# Reading mutations in a minibinder against the kinase RdoA

The target is the Ser/Thr protein kinase RdoA from Bacillaceae.

Target sequence: MKKEVESIFTSAVLHQGAAQYSVELESLKELAGFENFIYSGEAHGKTIVLRYCHSSHRTMEQIDAEMDWLHYLKRNGAAVCGPLPSVNGRLAEEIAVDGSEFYLSAFEMAEGKHVDINTNKENTTFFYRWGKAIGELHRLTKDYQPSAGTARRDDYMEMSSEVFADFLPDDPTLKQEVNHLIEVITALPKHSANYFLTHTDLHSGNFYYNGKRLWLFDFDDCAYHYLVHDLAMPLYYSLWKFTGTSTEQQAFAETFFTSLLAGYLSEYELSLLEIENLPLFLRLRDCDLFAILQKEWHGEMTEKQENMLSRMRHRIVQQQPVIDLPYETLYQAAKKMINQQ

Starting binder sequence: MRELTPEERERLQRIAALLSEELANDERLSAGVSARLDGPYIAIDTYSKSKRILEYIKEKSLEFLREHGLEGVSDESVYLELLFLFNRISIRVV

Here is the predicted structure of the unmutated complex.
């Protein structure tokens, strides 16, 4: 989040937006946000979520496209935090500030709590349900037709290329390997069963779990992309958070991905060939995250942060996998788990 | 680092679980805070980026731990890790 955006997000802006959704001002609580200001509050006896997005981050057309998809998903029974209309009956509102604007949206509050991967390393039921939620999302989205006048969200690789252009360091060796990876991924086949609108950011911070099912939120980064990316993100970020030995991490990753994939395949079919492309998407995320962290950690890094970036750079430059999994074996194990339900 | 006895580990695990419930039930903190025993530390993960909220978590946790028999913990026991997806507050208890 840019500092100039933080300075213009005042209590007046917050309260003006809260009024548009009948939110009680004394009930407002700040929630975590990366590019947006996120609050919870009480409206009509229910807790709702308000999201304030500055126009430098998203256009209204992009927000309308997100809302149209979320409305469709909720209407069709997906476990998502559905959009809520304002007092004016709109799914997004505008608040003018100093020659710019904030776009305001509201959402249902998710049920349950975040799950800590490090206290759930063997919770295969949770991993299965995580994969099932992703598969359900893809199954429903395959049939999604945007409402008339809805703008198309960007393709992920276009967004990712802009991040690299802006934030990768001036390092010819690194840039060469990033460009090679982009070429490999862009050359993958696209068809109606493997490429459409995706969430792109399905880590454990973007859902609550109530012990029985997940409630997905934060669709802000939605983009057209290969579906396997939505399976790669759970694995990538679970490894990012994981604490333990390399042997423990390997065992966790195999159990986690097998259970996740079983849940996914119970709802949506991807071939073994598609799943075998997943390592490319883990590497792509390594590159994306490396570029993002160069931006976010500019100027002042702890020794631990420096070591993380150094290991990431080494992995990228050496074309090493983020993790080395026996994908065919895990795919067959996942299919066996489904047949034994 | 000194290795924990099974008795010490079990006691610290119980204290960490109680802290995790205390933090999870705190209306100021939302549902995104958890604590666990992690080696010689009680580690607290949060998705919050707010310095004010991080300070509140730290102060509340130190007070809680002292009330539960870990009277030697202080600000000097605390290590804050600013990570991308989440932040971690680690409190050395061994």

All structures here are computer models, and every effect on binding is predicted from them rather than measured.

## 1. Arg88His

The binder's Arg88, on strand 4, only grazes the target's Asn118, Lys241 and Thr243. What does Arg88His do?

Predicted binding is greatly reduced, and the starting design remains the current lead. The variant finds no reliable placement on the target. Arginine's reach or charge may matter, although its faint contacts do not explain so large a loss.

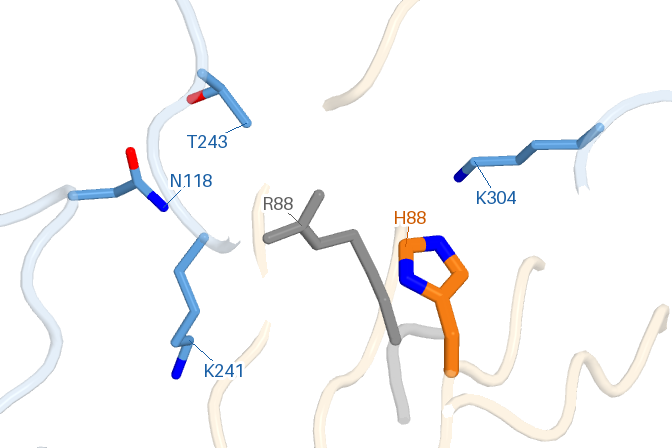
Arg88His near target Asn118, Lys241, Thr243 and Lys304, with the old side chain in gray, the new one in orange and target residues in blue. The close-ups each come from a single predicted structure, whose polar contacts are dashed; the discussion ignores those that don't recur across predictions.

## 2. Arg36Phe

On strand 1, the binder's Arg36 forms a salt bridge with target Asp116 and rests against Asn118 and Thr119. How does Arg36Phe fare?

It is a far better predicted binder and becomes the current lead. Phe36 gives up the salt bridge but lies across target Asn118, Thr119 and Thr243. Elsewhere, binder Asp38 meets Thr243, and binder Asp45 pairs with target Lys241, although that lysine also comes near the like charge of binder Arg88. A flat ring may let the strands settle more snugly onto these target loops.

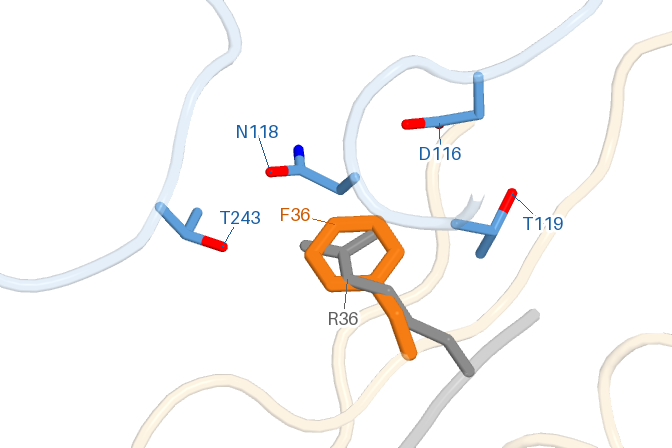
Arg36Phe with target Asp116, Asn118, Thr119 and Thr243.

## 3. Ala35Glu

Next door, the binder's Ala35 just brushes target Thr119. What follows from Ala35Glu?

Predicted binding is sharply reduced, so alanine stays. No dependable bound arrangement emerges. Perhaps a long, charged side chain cannot be accommodated here without disturbing the strand or its approach to the target.

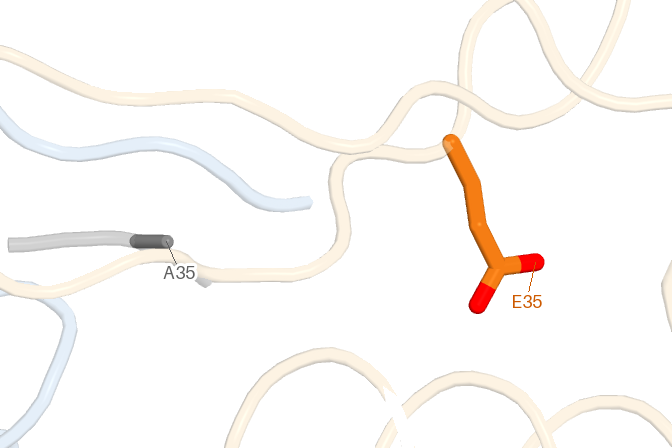
Ala35Glu laid onto the earlier design's pose, with no target residue close enough to draw.

## 4. Glu81Tyr

Glu81, on the binder's strand 3, makes a salt bridge with target Lys304. What happens with Glu81Tyr?

Predicted binding is essentially unchanged, and the current lead keeps glutamate. The tyrosine leans against the same lysine. Because lysine offers both a charged tip and a hydrocarbon stem, ring packing may roughly replace the ion pair.

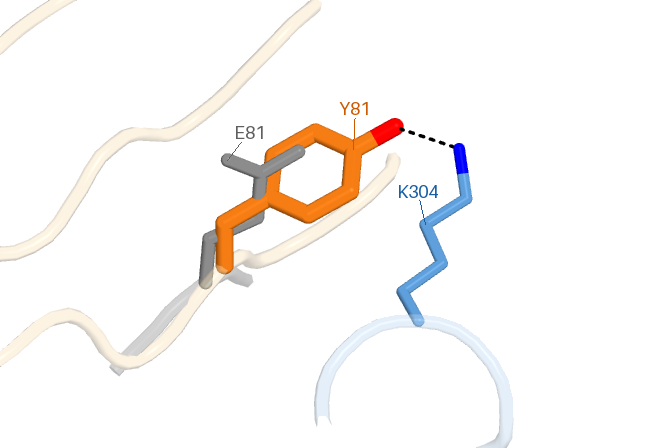
Glu81Tyr beside target Lys304.

## 5. Phe84Tyr

The binder's loop residue Phe84 nestles among Tyr237, Leu289, Ile292 and Leu293 on the target's helices. What difference does the hydroxyl of Phe84Tyr make?

Predicted binding is improved, and the mutation joins Arg36Phe in the current lead. Tyr84 retains target Leu289, Ile292 and Leu293 while exchanging Tyr237 for Phe34 and Glu296. Binder Ala31 gains a backbone hydrogen bond with target His114, and binder Tyr47 and Lys49 pack against target Ser204 and Phe34, respectively. Tyrosine plausibly suits a hydrophobic patch with a polar rim, though the wider adjustments may contribute.

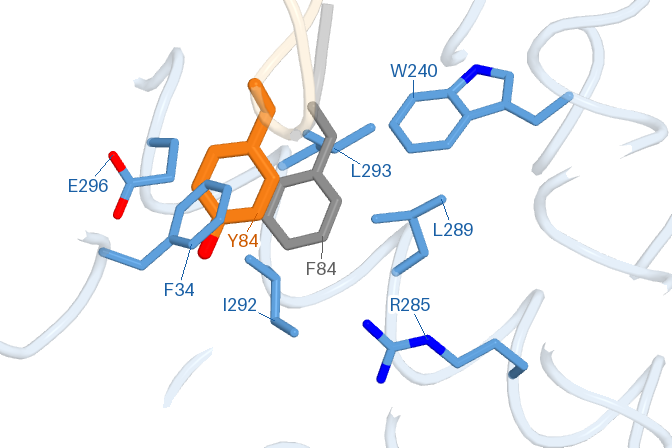
Phe84Tyr among target Phe34, Trp240, Arg285, Leu289, Ile292, Leu293 and Glu296.

## 6. Tyr79Glu

The binder's Tyr79, on strand 3, has no lasting contact with the target. Does Tyr79Glu shift the prediction?

The variant is neither a better nor a poorer predicted binder, and it is set aside. Glu79 does form a salt bridge with target Lys304. That pairing may add little because water competes for exposed charges and binder Glu81 is already available to this lysine.

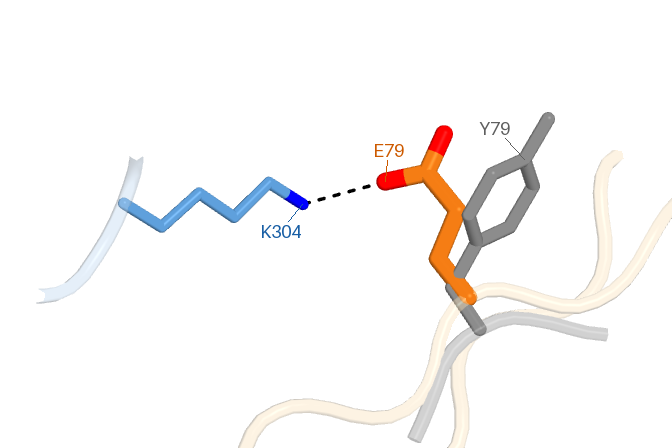
Tyr79Glu with target Lys304.

## 7. Ser34Lys

Back on strand 1, the binder's Ser34 sits against target Asp116. How does Ser34Lys play out beside that acidic residue?

The result is a much poorer predicted binder, and serine is retained. The variant cannot be placed on the target with confidence. Opposite charges help only when the geometry permits, and lysine is probably too long for this close approach.

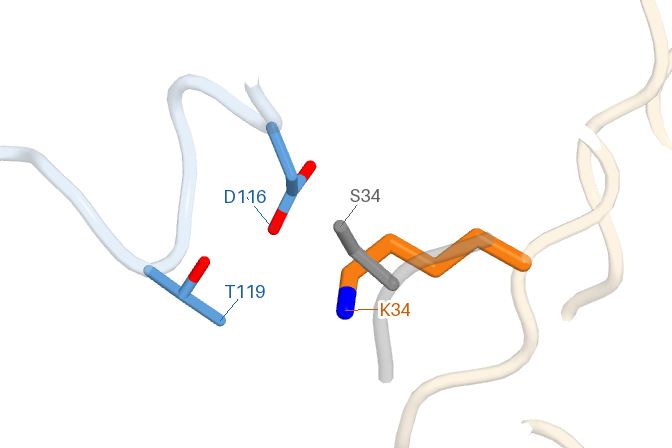
Ser34Lys near target Asp116 and Thr119.

## 8. Leu82Glu + Leu85Pro

Binder Leu82, on strand 3, hydrogen bonds through its backbone to target Gln305. In the adjoining loop, binder Leu85 touches target Phe34, His203, Tyr237 and Trp240. What comes of Leu82Glu + Leu85Pro?

This is a better predicted binder, and both mutations enter the current lead. The backbone of Glu82 bonds to target Trp297, while Pro85 keeps His203 and Tyr237. Binder Leu83 gains a backbone hydrogen bond to target Trp240 and packs against Trp240 and Met308, although binder Tyr84 loses target Leu293 and Glu296. Proline restricts the backbone and may hold the loop in a useful shape, but neither mutation is tested alone, so the credit belongs to the pair.

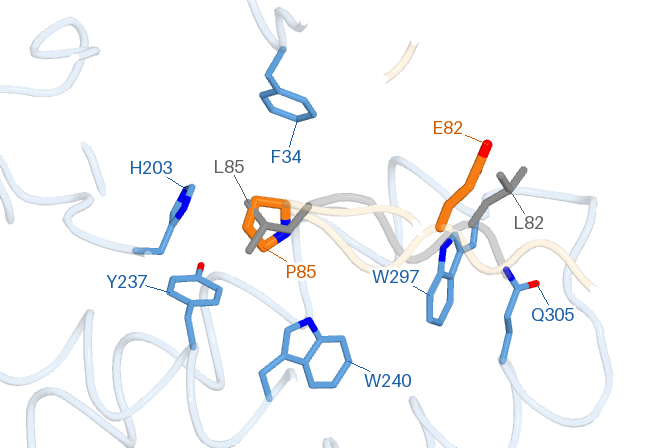
Leu82Glu + Leu85Pro with target Phe34, His203, Tyr237, Trp240, Trp297 and Gln305.

## 9. Leu37Phe + Glu82Gln

The binder's Leu37, on strand 1, scarcely reaches target Thr243, and its Glu82 holds target Trp297 through the backbone. Where does Leu37Phe + Glu82Gln leave us?

Predicted binding stays about level, and neither mutation is carried forward. Phe37 makes no persistent target contact, and Gln82 preserves the bond to Trp297. A backbone interaction can survive a change of side chain, which suggests that the charge at position 82 is dispensable.

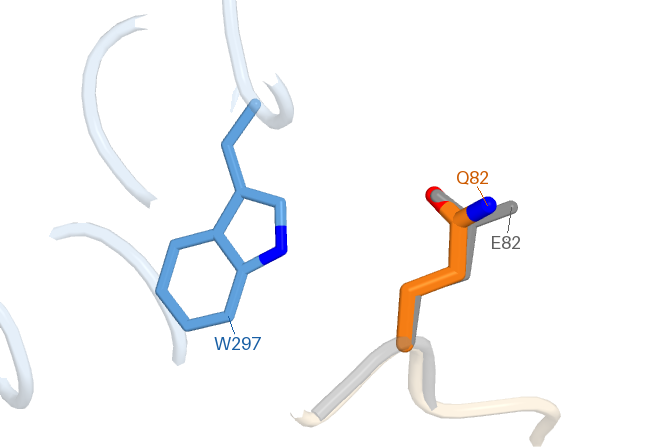
Glu82Gln beside target Trp297.

## 10. Asp45Gly + Phe86Met

On strand 2, binder Asp45 forms a salt bridge with target Lys241 but also lies near the like charge of target Asp116. Binder Phe86, on strand 4, presses against the same lysine. What is the net effect of Asp45Gly + Phe86Met?

Predicted binding is strongly reduced, and the current lead stands. Gly45 has no salt bridge and hardly touches Asp116, while Met86 still meets Lys241. Binder Tyr47 gains a hydrogen bond to that lysine, but binder Leu83 loses its packing against target Trp240. The missing ion pair, a strand loosened by glycine or the loss of the ring could each be responsible.

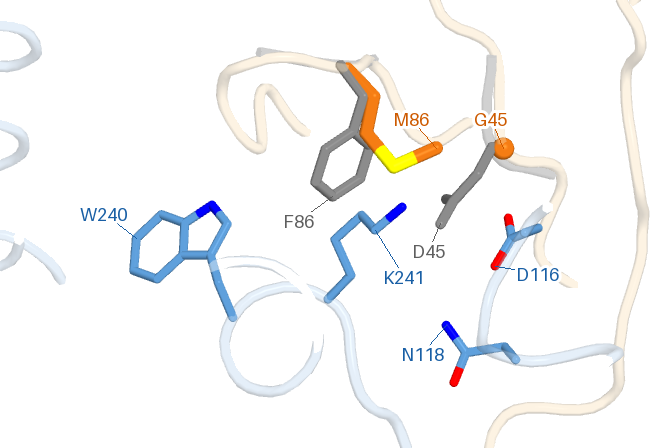
Asp45Gly + Phe86Met with target Asp116, Asn118, Trp240 and Lys241.

## 11. Phe86Val

Suppose only binder Phe86, lying against target Lys241, is changed. How does Phe86Val compare with the current lead?

It is a far poorer predicted binder, so phenylalanine stays. Val86 still touches Lys241, but contacts shift elsewhere. Among the changes, binder Tyr84 regains target Tyr237, while binder Tyr47 and Leu83 lose their packing against target Ser204 and Met308, respectively. A short, branched side chain probably covers the lysine's stem less well than a broad ring, altering how the binder sits.

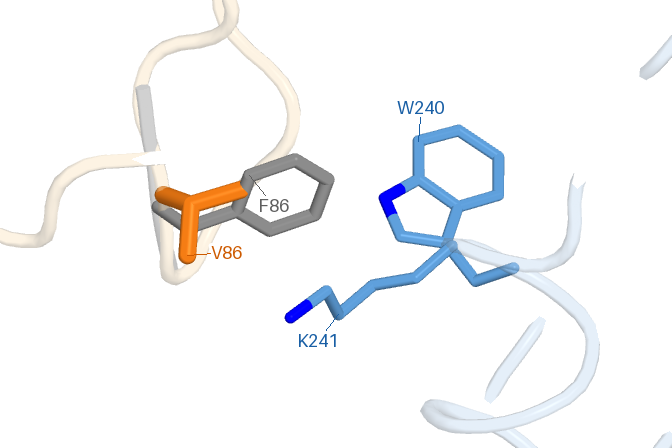
Phe86Val near target Trp240 and Lys241.

## 12. Arg88Asn

In the current lead, binder Arg88 donates a hydrogen bond to the backbone of target Lys241. What does Arg88Asn, which offers another donor, bring?

Predicted binding is greatly reduced, and arginine is kept. Asn88 loses that bond and only skims target Lys304. Binder Ala24 and Ala31 also lose their backbone bonds to target Lys113 and His114, despite new contacts elsewhere, such as binder Glu81 with target Gln305. Taken with the histidine variant, this suggests that the position needs arginine's length, its charge or both.

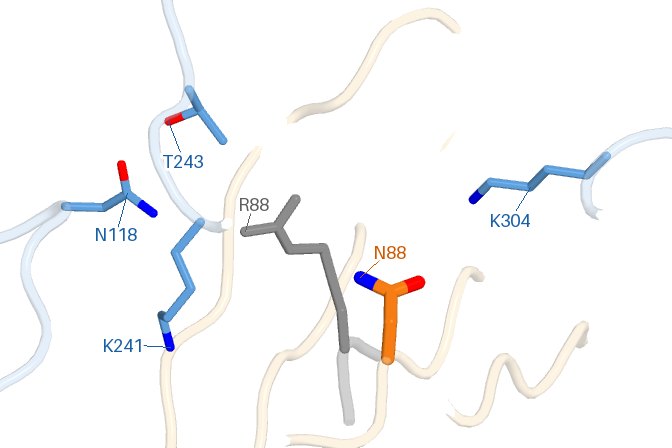
Arg88Asn with target Asn118, Lys241, Thr243 and Lys304.

## 13. Tyr47Phe

The binder's loop residue Tyr47 lies against target His114, Ser204 and Gly205, hydrogen bonding to Ser204 and the backbone of Gly205. What happens when Tyr47Phe removes its hydroxyl?

Predicted binding is practically unchanged, and the current lead keeps tyrosine. Phe47 loses the hydrogen bonds but preserves the packing. The ring seems to do most of the work, perhaps because the hydroxyl's bonds merely replace those it would make with water.

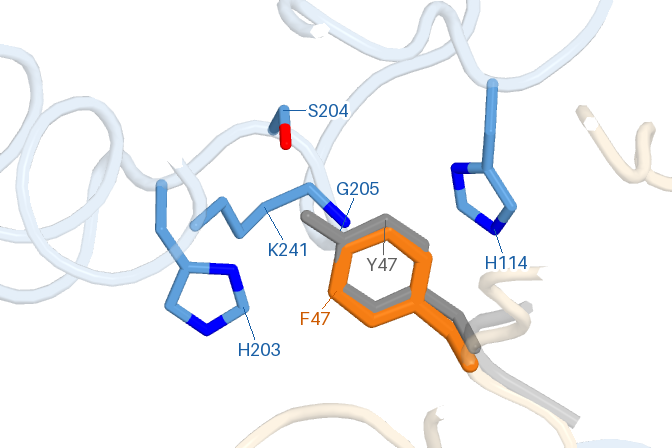
Tyr47Phe among target His114, His203, Ser204, Gly205 and Lys241.

## 14. Leu70Val + Ser77Asp

Leu70 and Ser77 occupy binder loops, with no sustained target contact. Does Leu70Val + Ser77Asp make a difference?

Predicted binding is much the same, and the pair is not adopted. Neither new residue engages the target consistently, so these positions appear to lie outside the working interface.

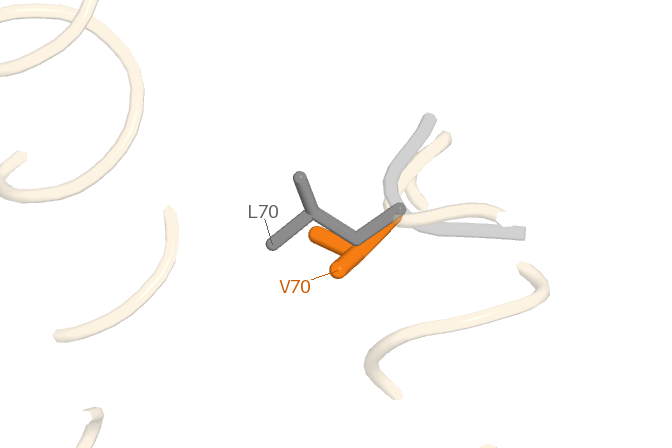
Leu70Val, with no target residue near enough to be shown.

## 15. Ala31Trp

In another binder loop, Ala31 shares a backbone hydrogen bond with target His114 and touches Tyr208. How is the much larger side chain of Ala31Trp received?

The variant is a comparable predicted binder, so alanine remains. Trp31 keeps the backbone bond and rests against both His114 and Tyr208. There seems to be room for the ring, but the backbone pairing probably matters more than the added packing.

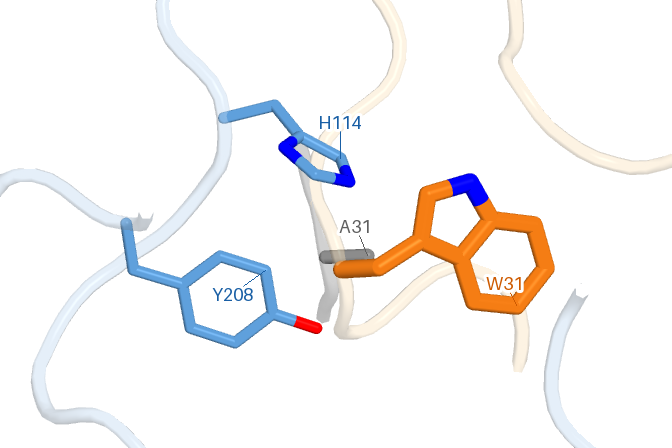
Ala31Trp with target His114 and Tyr208.

## What does RdoA want from a binder?

The best design overall carries Arg36Phe + Leu82Glu + Phe84Tyr + Leu85Pro. It is a far better predicted binder than the start, with a confidently modelled interface.

Final binder sequence: MRELTPEERERLQRIAALLSEELANDERLSAGVSAFLDGPYIAIDTYSKSKRILEYIKEKSLEFLREHGLEGVSDESVYLEELYPFNRISIRVV

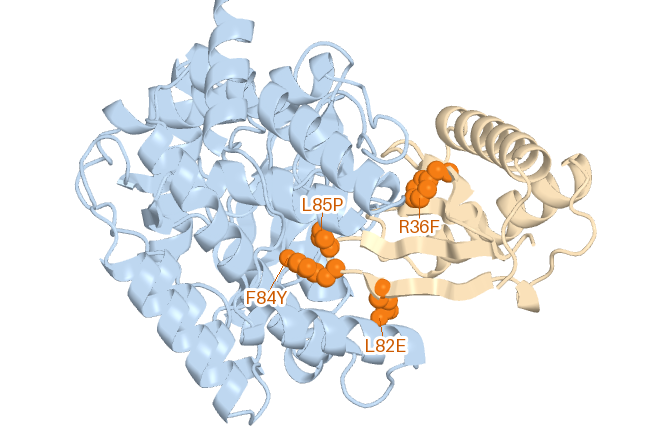
The whole final complex, with the target in pale blue, the binder in pale orange and side chains that differ from the start as orange spheres.

The predictions favor well-placed aromatic rings on the binder: phenylalanine at 36 against target Asn118, Thr119 and Thr243, tyrosine or phenylalanine at 47 against His114, Ser204 and Gly205, and tyrosine at 84 against Phe34, Leu289 and Ile292. They also favor surrounding target Lys241 with the binder's Phe86 ring, long Arg88 and, less certainly, acidic Asp45. Binder Glu82 and Pro85 are favored as a pair, with Leu83 lying against target Trp240 and Met308, and glutamine also appears acceptable at 82.

The models argue against long, charged replacements for the binder's small Ser34 and Ala35, and against shorter side chains at 86 and 88. Binder positions 31, 37, 70, 77, 79 and 81 tolerate the mutations tried, but an extra contact there is no assurance of stronger predicted binding.